Tuning a nanobody against a bacterial MPN domain-containing protein

The target is a bacterial MPN domain-containing protein: MTPTALFVPSAAFATMIGHMYDGYPLEACGLLIGSGQRVDRFVPCTNLSRSARVYTIDPKEHLRAERDADDAGREVIGVVHSHTHSEPYPSPTDVAQAPDPSWHYVIVSLKREAPETRSYRIVDGEISEEPIAVA

The starting nanobody, numbered sequentially rather than by an antibody scheme: QLQLVESGGGLVQAGGSLRLSCTASGRTIYMGWFRQGPGKEREFVARIYWASGATYYADSVKGRFTISRDNAKNTLYLQMNSLKSEDTAVYYCAATLNLVGVEPSEWDSWGKGTRVTVSS

Predicted structure:
């Protein structure tokens, strides 16, 4: 099986990881802008959640990102959040409340010395991992 | 708070079809439909993620109802086919700025509802 990779530009990947560390020890989140399997940029967002296992992206930031993407002929294609103390894998809550089956669900674990980043699709409650290609 | 105005309700025979509309006063992240039958609690019917058009349906309506939107008209639709007497309810348009599930308490804005009566 050769699953299609999510392509992330090096600059966007670096910004994403930096944002996750800037939030440590709290979980951080943001949005991926692009088209299909190709990310153009990462939009850092404010996580309003008081829960350690769900993301609650600031609605104003989310709506702004949707408008900016649409104006540029692009889409919000995914969400990134950090796990400060657990593996880079979707929680049961993440699966139950996944908003869009076409989204890429990227999780950056900061549990270990080096960040561990994985990307997933969540379709009808089924999790499947996809590779990330950074260039 | 978003203003939501439903229309299109009415009386229809079982097996028939009806299309509901809901016009929104502004942009939102999710829109959806809920319904409340006689003597019942308000229950989820369908939702749509506005930007992408991604949809999610309650099991009871899957395959018979279709939620859709017209971005230019800022209008949500519910196409109801193969209607059954148990579909009789007041149908409510709802919207929220949050990424949410199916519980009515998770939704921020509500219309006043439009009545659908399915006769035998």
């Amino acid at each position: 099986m050769t699953p299609t990779a999510l392509f992330v530009p090096s600059a966007a990947f670096a910004t994403m990881i930096g944002h996750m560390y800037d939030g440590y020890p709290l979980e951080a989140c943001g949005l991926l802008i692009g088209s299909g399997q190709r990310v153009d940029r990462f939009v850092p967002c404010t996580n309003l959640s008081r829960s350690a296992r769900v993301y609650t992206i600031d609605p104003k930031e989310h709506l702004r990102a949707e408008r900016d993407a649409d104006d540029a002929g692009r889409e919000v294609i995914g969400v990134v959040h950090s796990h400060t103390h657990s593996e880079p894998y979707p929680s049961p809550t993440d699966v139950a409340q996944a908003p869009d089956p076409s989204w890429h669900y990227v999780i950056v674990s900061l549990k270990r010395e080096a960040p561990e980043t994985r990307s997933y699709r969540i379709v009808d409650g089924e999790i499947s991992e996809e590779p990330i290609a950074v260039a | 708070q978003l203003q939501l105005v439903e229309s299109g309700g009415g009386l229809v025979q079982a097996g028939g079809s009806l299309r509901l509309s809901c016009t929104a006063s502004g942009r939102t992240i999710y829109m959806g439909w809920f319904r409340q039958g006689p003597g019942k609690e308000r229950e989820f019917v369908a939702r749509i993620y506005w930007a992408s058009g991604a949809t999610y349906y309650a099991d009871s309506v899957k395959g018979r109802f279709t939620i859709s939107r017209d971005n230019a008209k800022n209008t949500l639709y519910l196409q109801m086919n193969s209607l059954k007497s148990e579909d009789t309810a007041v149908y409510y348009c709802a919207a929220t700025l949050n990424l949410v599930g199916v519980e009515p308490s998770e939704w921020d804005s509500w219309g006043k509802g439009t009545r659908v009566t399915v006769s035998s």

All structures and binding effects described here are inferred by computation, not measured.

Q: In the binder's second loop, A51 rests against target helix residue E66, while binder E106 has no lasting partner. What do A51→R and E106→Y do?

A: Predicted affinity falls, so the starting design remains the template, the best design so far and the basis of the next mutant. No reliable binding position emerges. Arginine might complement glutamate's charge, but it may be too long for alanine's space, and the tyrosine could also contribute.

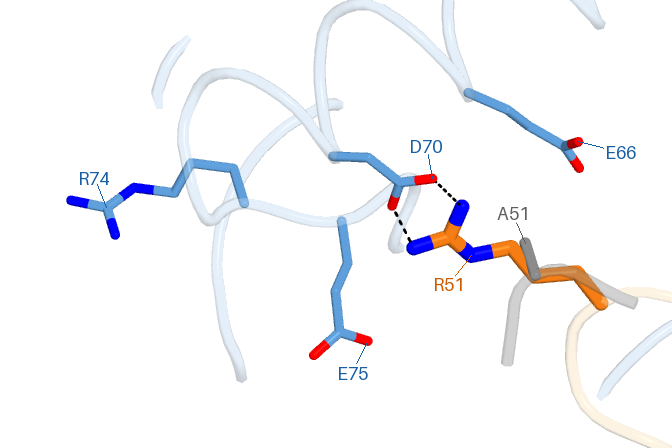
Binder A51→R is shown with the old side chain gray, the new one orange, and target E66, D70, R74 and E75 blue. The close-ups each come from a single predicted structure, whose polar contacts are dashed; the description keeps to bonds found in a majority of the models.

Q: Binder A54 touches target D100. In the third loop, L97 meets target P59 and L63, and L99 meets target H62 and P99. How does A54→G with L97→F and L99→E fare?

A: Predicted affinity falls sharply, and the template stays. The mutant cannot be placed with confidence. One plausible cost is burying a charged glutamate where leucine lay against the target's rings.

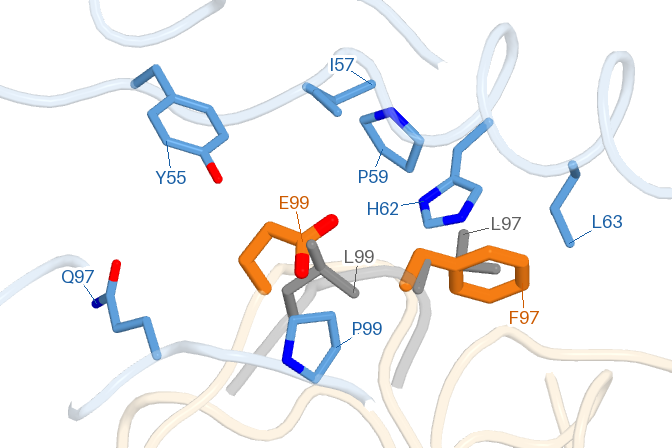
Binder L99→E and L97→F appear with target residues including P59, H62, L63 and P99.

Q: Binder R47 only grazes target A98, while binder L99 lies against target H62 and P99. What follows from R47→S plus L99→F?

A: There is a large fall in predicted affinity, and the pair is dropped. With no dependable model of the complex, the two effects cannot be separated. Serine gives up arginine's reach and charge, which may matter more than the light contact suggests.

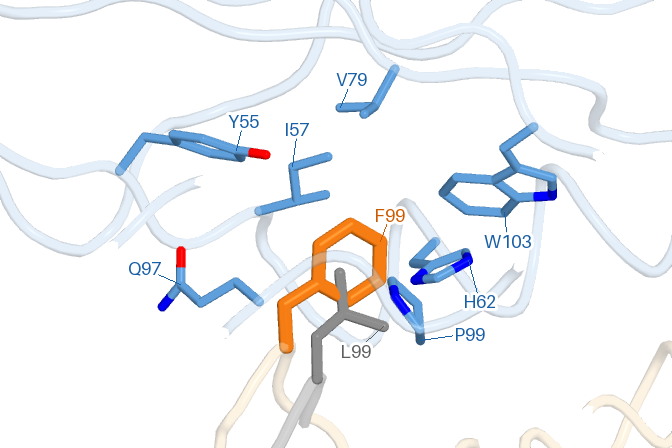
Binder L99→F is drawn among target Y55, I57, H62, P99 and W103.

Q: Binder Y30 leans on target P99. Binder Y49 hydrogen-bonds to target H62 and E66 and packs against both and W103, while binder S52 hydrogen-bonds to target D100. What about Y30→L, Y49→G and S52→F?

A: Predicted affinity falls steeply, leaving the template unchanged. The mutant's placement is uncertain, but glycine removes a whole ring and phenylalanine lacks serine's hydroxyl, so lost packing and hydrogen bonds are likely causes.

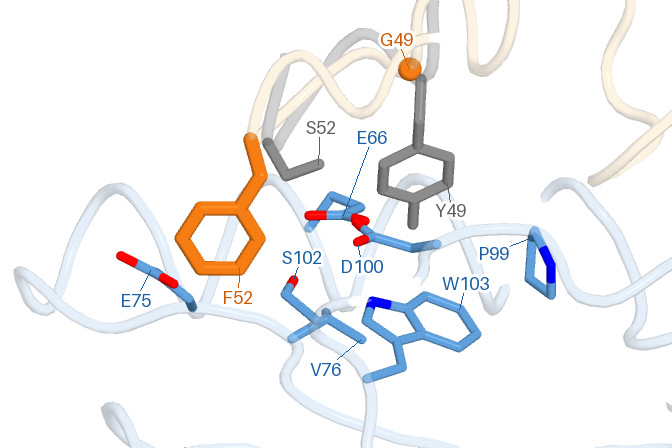
Binder Y49→G and S52→F are overlaid on the template's pose near target E66, D100 and W103.

Q: Binder T28 brushes target L63, binder Y49 bonds to target H62 and E66, and binder S52 bonds to target D100. What happens with T28→S, Y49→R and S52→T?

A: The mutant is set aside after a large fall in predicted affinity. It finds no convincing position on the target. Two substitutions are conservative, which casts suspicion on arginine: it can donate hydrogen bonds but may not reproduce the fit of a rigid aromatic ring.

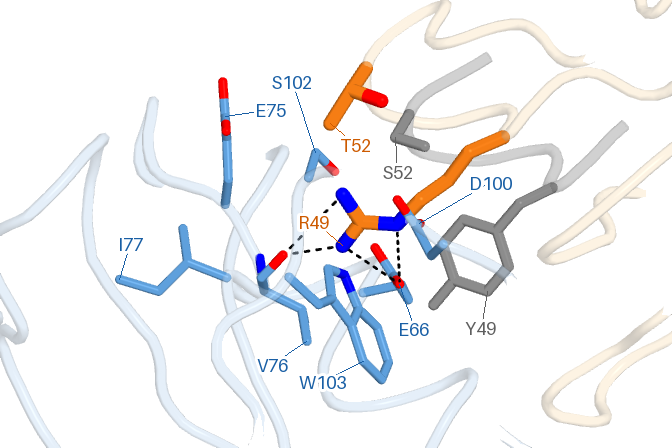
Binder Y49→R and S52→T are shown beside target E66, E75, D100 and W103.

Q: Binder Y49 sits against target H62, E66 and W103, binder A54 against target D100, and binder L97 against target P59 and L63. What is the effect of Y49→H, A54→K and L97→Y?

A: Predicted affinity falls far below that of the template, which is retained. No trustworthy contacts are available. Histidine may be too short to make tyrosine's hydrogen bonds, and the other two substitutions add bulk that could crowd the interface.

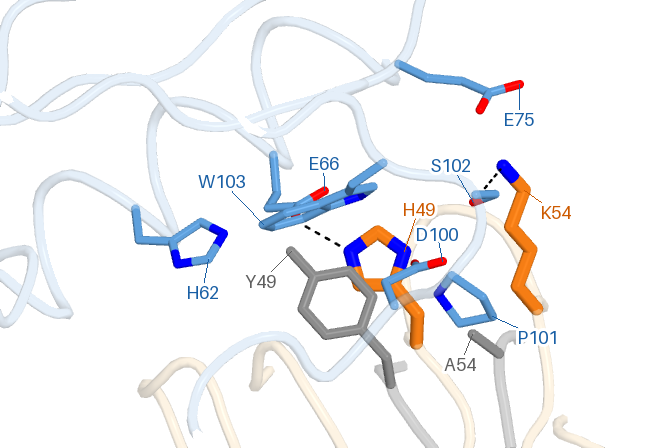
Binder Y49→H and A54→K appear with target H62, E66, D100 and W103.

Q: Binder I29, in the first loop, covers target H62 and L63. Along the same helix, binder Y49 bonds to target H62 and E66, and binder L97 meets target P59 and L63. How do I29→P, Y49→H and L97→V perform?

A: They bring a steep fall in predicted affinity and are discarded. The binding arrangement is unresolved. Altering three contacts with one helix probably loosens the fit, and proline may also bend the first loop.

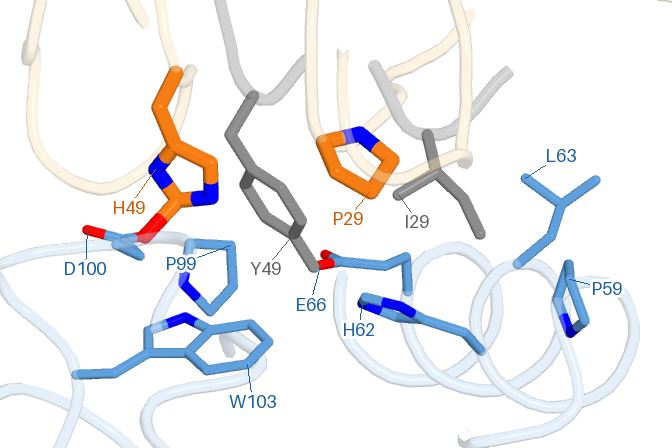
Binder Y49→H and I29→P are drawn with target H62, L63, E66 and W103.

Q: Binder Y30 rests on target P99, and binder E103 makes no consistent contact. What comes of Y30→F with E103→G?

A: Predicted affinity rises sharply, and this mutant becomes the template. F30 keeps the contact with target P99, while G103 still has no steady partner. Elsewhere, binder R47 gains hydrogen bonds to the backbone of target A96 and A98, and binder N98 settles against target T56. Removing the hydroxyl, or making the third loop more flexible and less acidic, may let the binder seat better, but neither substitution is tested alone.

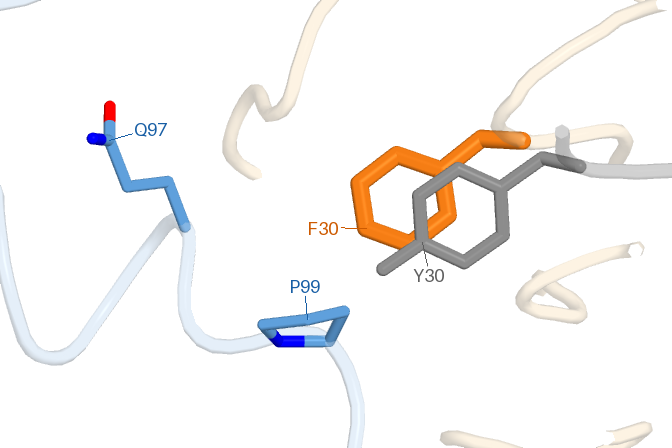
Binder Y30→F is shown next to target Q97 and P99.

Q: In this template, binder A54 touches target D100, and binder L99 touches target H62 and P99. Where do A54→N and L99→G lead?

A: Predicted affinity falls a long way, so neither is kept. N54 reaches target D100 and P101, but G99 has no lasting contact. Binder R47 loses its bond to target A96, and binder Y49 trades target P99 for D100. The gap left by leucine may unsettle the neighbouring contacts, although asparagine could also shift them.

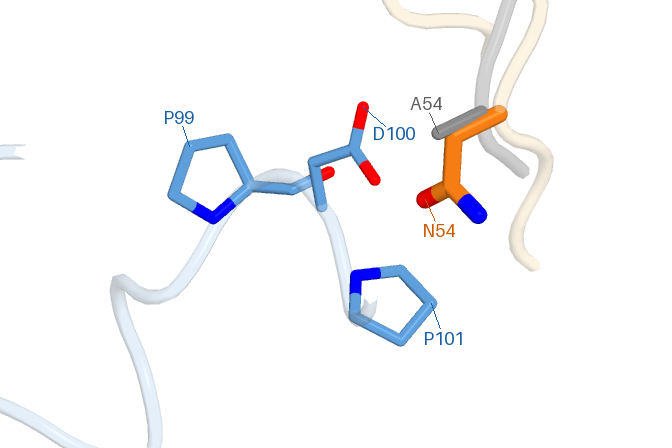
Binder A54→N appears beside target P99, D100 and P101.

Q: Binder F30 and Y49 both touch target P99, with Y49 also engaging target H62, E66 and W103. Binder S52 bonds to target D100. What do F30→V, Y49→Q and S52→R produce?

A: The result is a large fall in predicted affinity, and the template stands. No clear binding mode appears. Glutamine offers hydrogen bonds but probably lacks the broad packing surface of Y49, and arginine may not fit in serine's place.

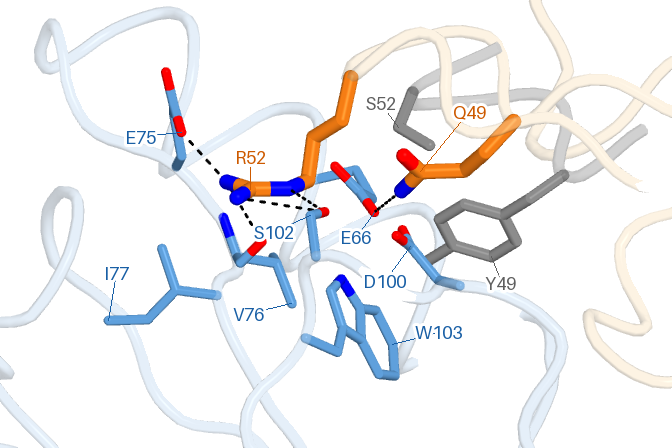
Binder Y49→Q and S52→R are drawn near target E66, D100 and W103.

Q: Binder S52 bonds to target D100, binder L97 touches target P59, and binder L99 meets target H62 and P99. How does the mutant with S52→F, L97→V and L99→I compare?

A: Its predicted affinity falls heavily, and it is not carried forward. Its contacts are uncertain. Phenylalanine cannot make serine's side-chain hydrogen bond, while valine and isoleucine branch close to the backbone and may reshape the third loop.

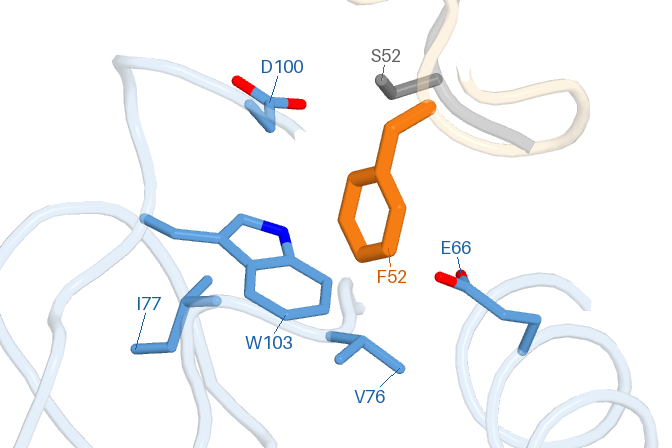
Binder S52→F is laid onto the template's pose with target E66, V76, D100 and W103.

Q: Binder T28 skims target L63, binder F30 lies on target P99, and binder L97 lies on target P59. What happens after T28→W, F30→M and L97→W?

A: Predicted affinity rises, and all three enter the template. W28 still only skims target L63, M30 touches target P99 lightly, and W97 keeps the contact with target P59. Tryptophan's broad face can suit a proline, but no new partners appear, so the contacts do not explain the gain.

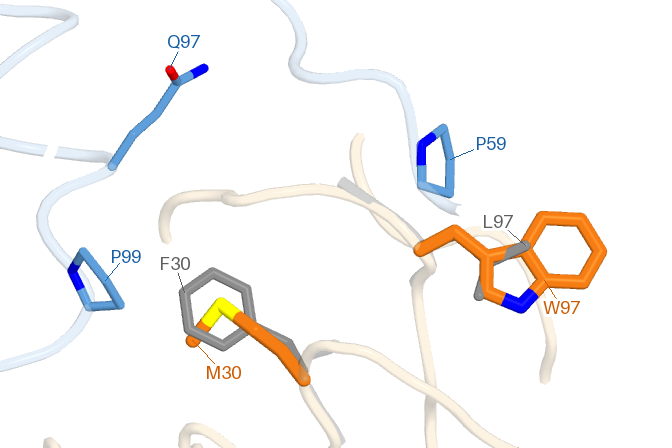
Binder L97→W and F30→M are shown with target P59, Q97 and P99.

Q: Binder A51 and A54 sit against target E66 and D100 respectively, and binder V100 just reaches target A96 and Q97. What about A51→R, A54→S and V100→T?

A: Predicted affinity falls markedly, and the template is unchanged. The complex is too uncertain to interpret. This is another loss involving A51→R, consistent with limited room beside target E66, though other substitutions accompany it both times.

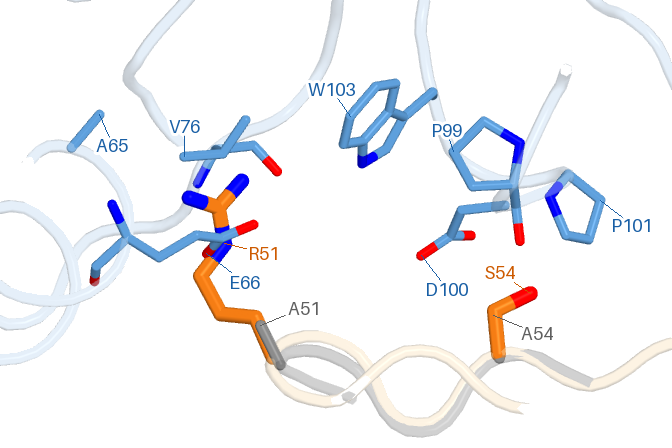
Binder A51→R and A54→S are superimposed on the template's pose near target E66, D100 and W103.

Q: Binder S52 and A54 both contact target D100, and binder V100 grazes target A96 and Q97. What results from S52→R, A54→I and V100→K?

A: A steep fall in predicted affinity rules this mutant out. It has no well-defined placement. Positive charge might seem suited to a site containing aspartate, but larger side chains probably disrupt the close approach that serine and alanine allow.

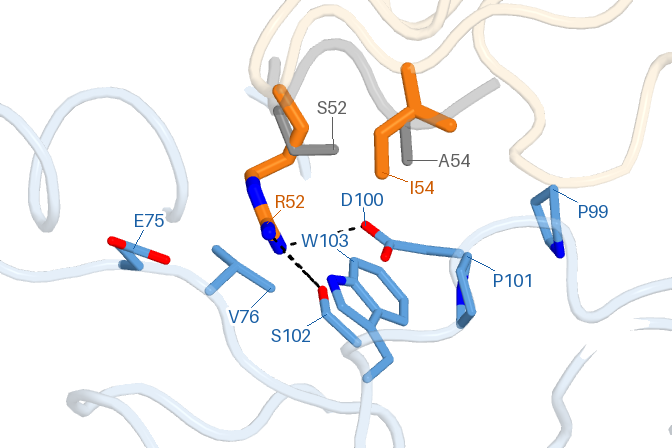
Binder S52→R and A54→I appear among target E75, D100, P101 and W103.

Q: Binder W97 touches target P59, binder N98 touches target T56, and binder L99 touches target H62 and P99. How do W97→L, N98→T and L99→F fare?

A: Predicted affinity rises, making this the new template. L97 and T98 keep their predecessors' partners. F99 retains target H62 and P99 and adds Y55, I57, Q97 and W103, while binder E106 gains a hydrogen bond to target Q97. The ring plausibly fills a largely hydrophobic pocket better than leucine, although its effect is not isolated. The earlier loss with L99→F may therefore reflect the accompanying R47→S or the different template.

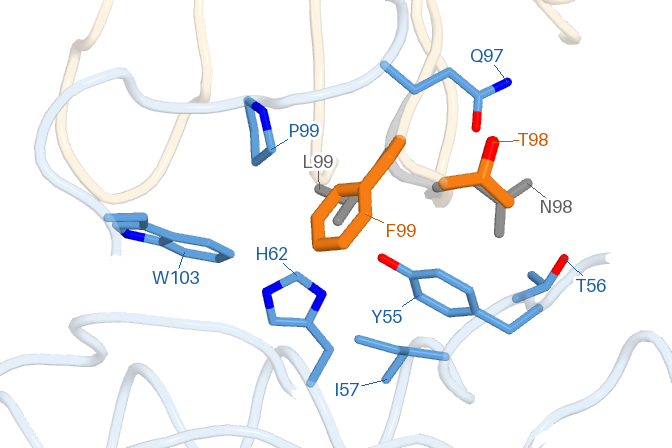
Binder L99→F and N98→T are drawn with target Y55, T56, I57, H62, Q97, P99 and W103.

Q: Binder I29 covers target H62 and L63, binder R47 bonds to the backbone of target A96 and A98, and binder A51 abuts target E66. What do I29→V, R47→K and A51→E do?

A: Predicted affinity falls sharply, so the template holds. No dependable arrangement is found. Lysine keeps the charge but lacks arginine's forked hydrogen-bonding tip, glutamate may repel target E66, and valine offers less surface. Any of these could contribute.

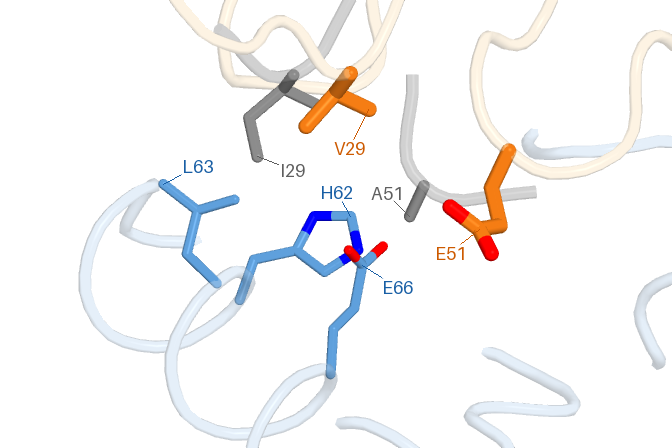
Binder I29→V and A51→E are shown against target H62, L63 and E66.

Q: With binder R47 holding the backbone of target A96 and A98, and binder A51 touching target E66, what follows from R47→P and A51→G?

A: Both are rejected, as predicted affinity falls by a wide margin. The mutant's position is unresolved. Proline cannot supply arginine's hydrogen bonds and may distort the binder's backbone, while glycine removes alanine's small packing surface.

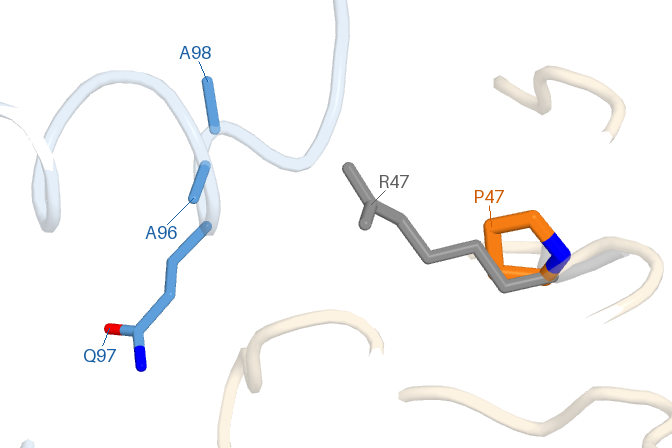
Binder R47→P is overlaid on the template's pose beside target A96, Q97 and A98.

Q: Binder R27 brushes target L63, binder I29 rests on target H62 and L63, and binder L97 meets target P59. What is the effect of R27→K, I29→L and L97→K?

A: Predicted affinity falls greatly, and the template is kept. No firm picture of the complex emerges. Lysine may suit target P59 poorly compared with nonpolar leucine or tryptophan, and the changed branching at binder position 29 could also spoil the fit.

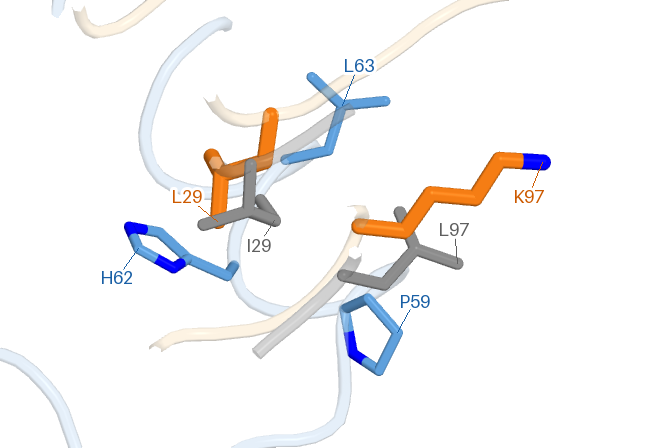
Binder I29→L and L97→K appear with target P59, H62 and L63.

The best design overall carries T28→W, Y30→M, N98→T, L99→F and E103→G, with position 97 back at leucine. Its interface is modelled with confidence, and its predicted affinity is far above that of the start.

Its sequence is: QLQLVESGGGLVQAGGSLRLSCTASGRWIMMGWFRQGPGKEREFVARIYWASGATYYADSVKGRFTISRDNAKNTLYLQMNSLKSEDTAVYYCAATLTFVGVGPSEWDSWGKGTRVTVSS

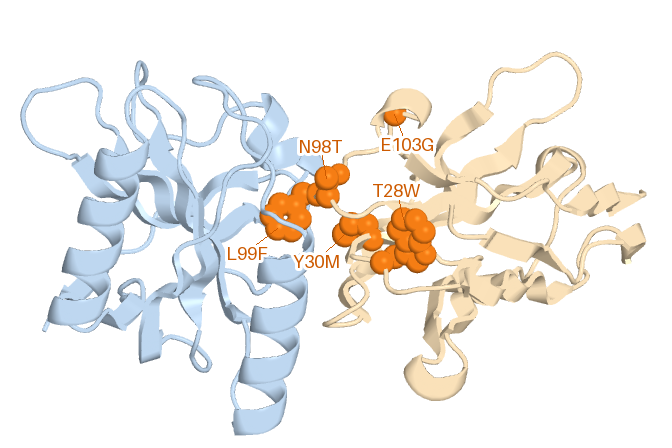
The final complex shows the target in pale blue and the binder in pale orange, with side chains that differ from the start as orange spheres.

The predictions favor a binder that grips both the target helix spanning P59 to E66 and the target stretch from A96 to W103. Two binder aromatics bridge these regions: Y49, which hydrogen-bonds to target H62 and E66, and F99, which also reaches target Y55 and I57. Nonpolar side chains cover the helix, with isoleucine at binder position 29 and leucine or tryptophan at 97, while binder T98 rests on target T56.

Around this core, the favored designs keep binder R47 for the target backbone, S52 for target D100, and small alanines at 51 and 54. The best also links binder E106 to target Q97. Binder position 30 accepts phenylalanine or methionine, and glycine at 103 accompanies a large predicted gain without steady contact of its own.

The predictions disfavor mutants that replace binder R47, Y49, S52 or I29, put bulk or charge at 51 or 54, bring charge to 97 or 99, or strip the side chain from 99. Because every mutant combines substitutions, these preferences are inferred from patterns rather than established residue by residue.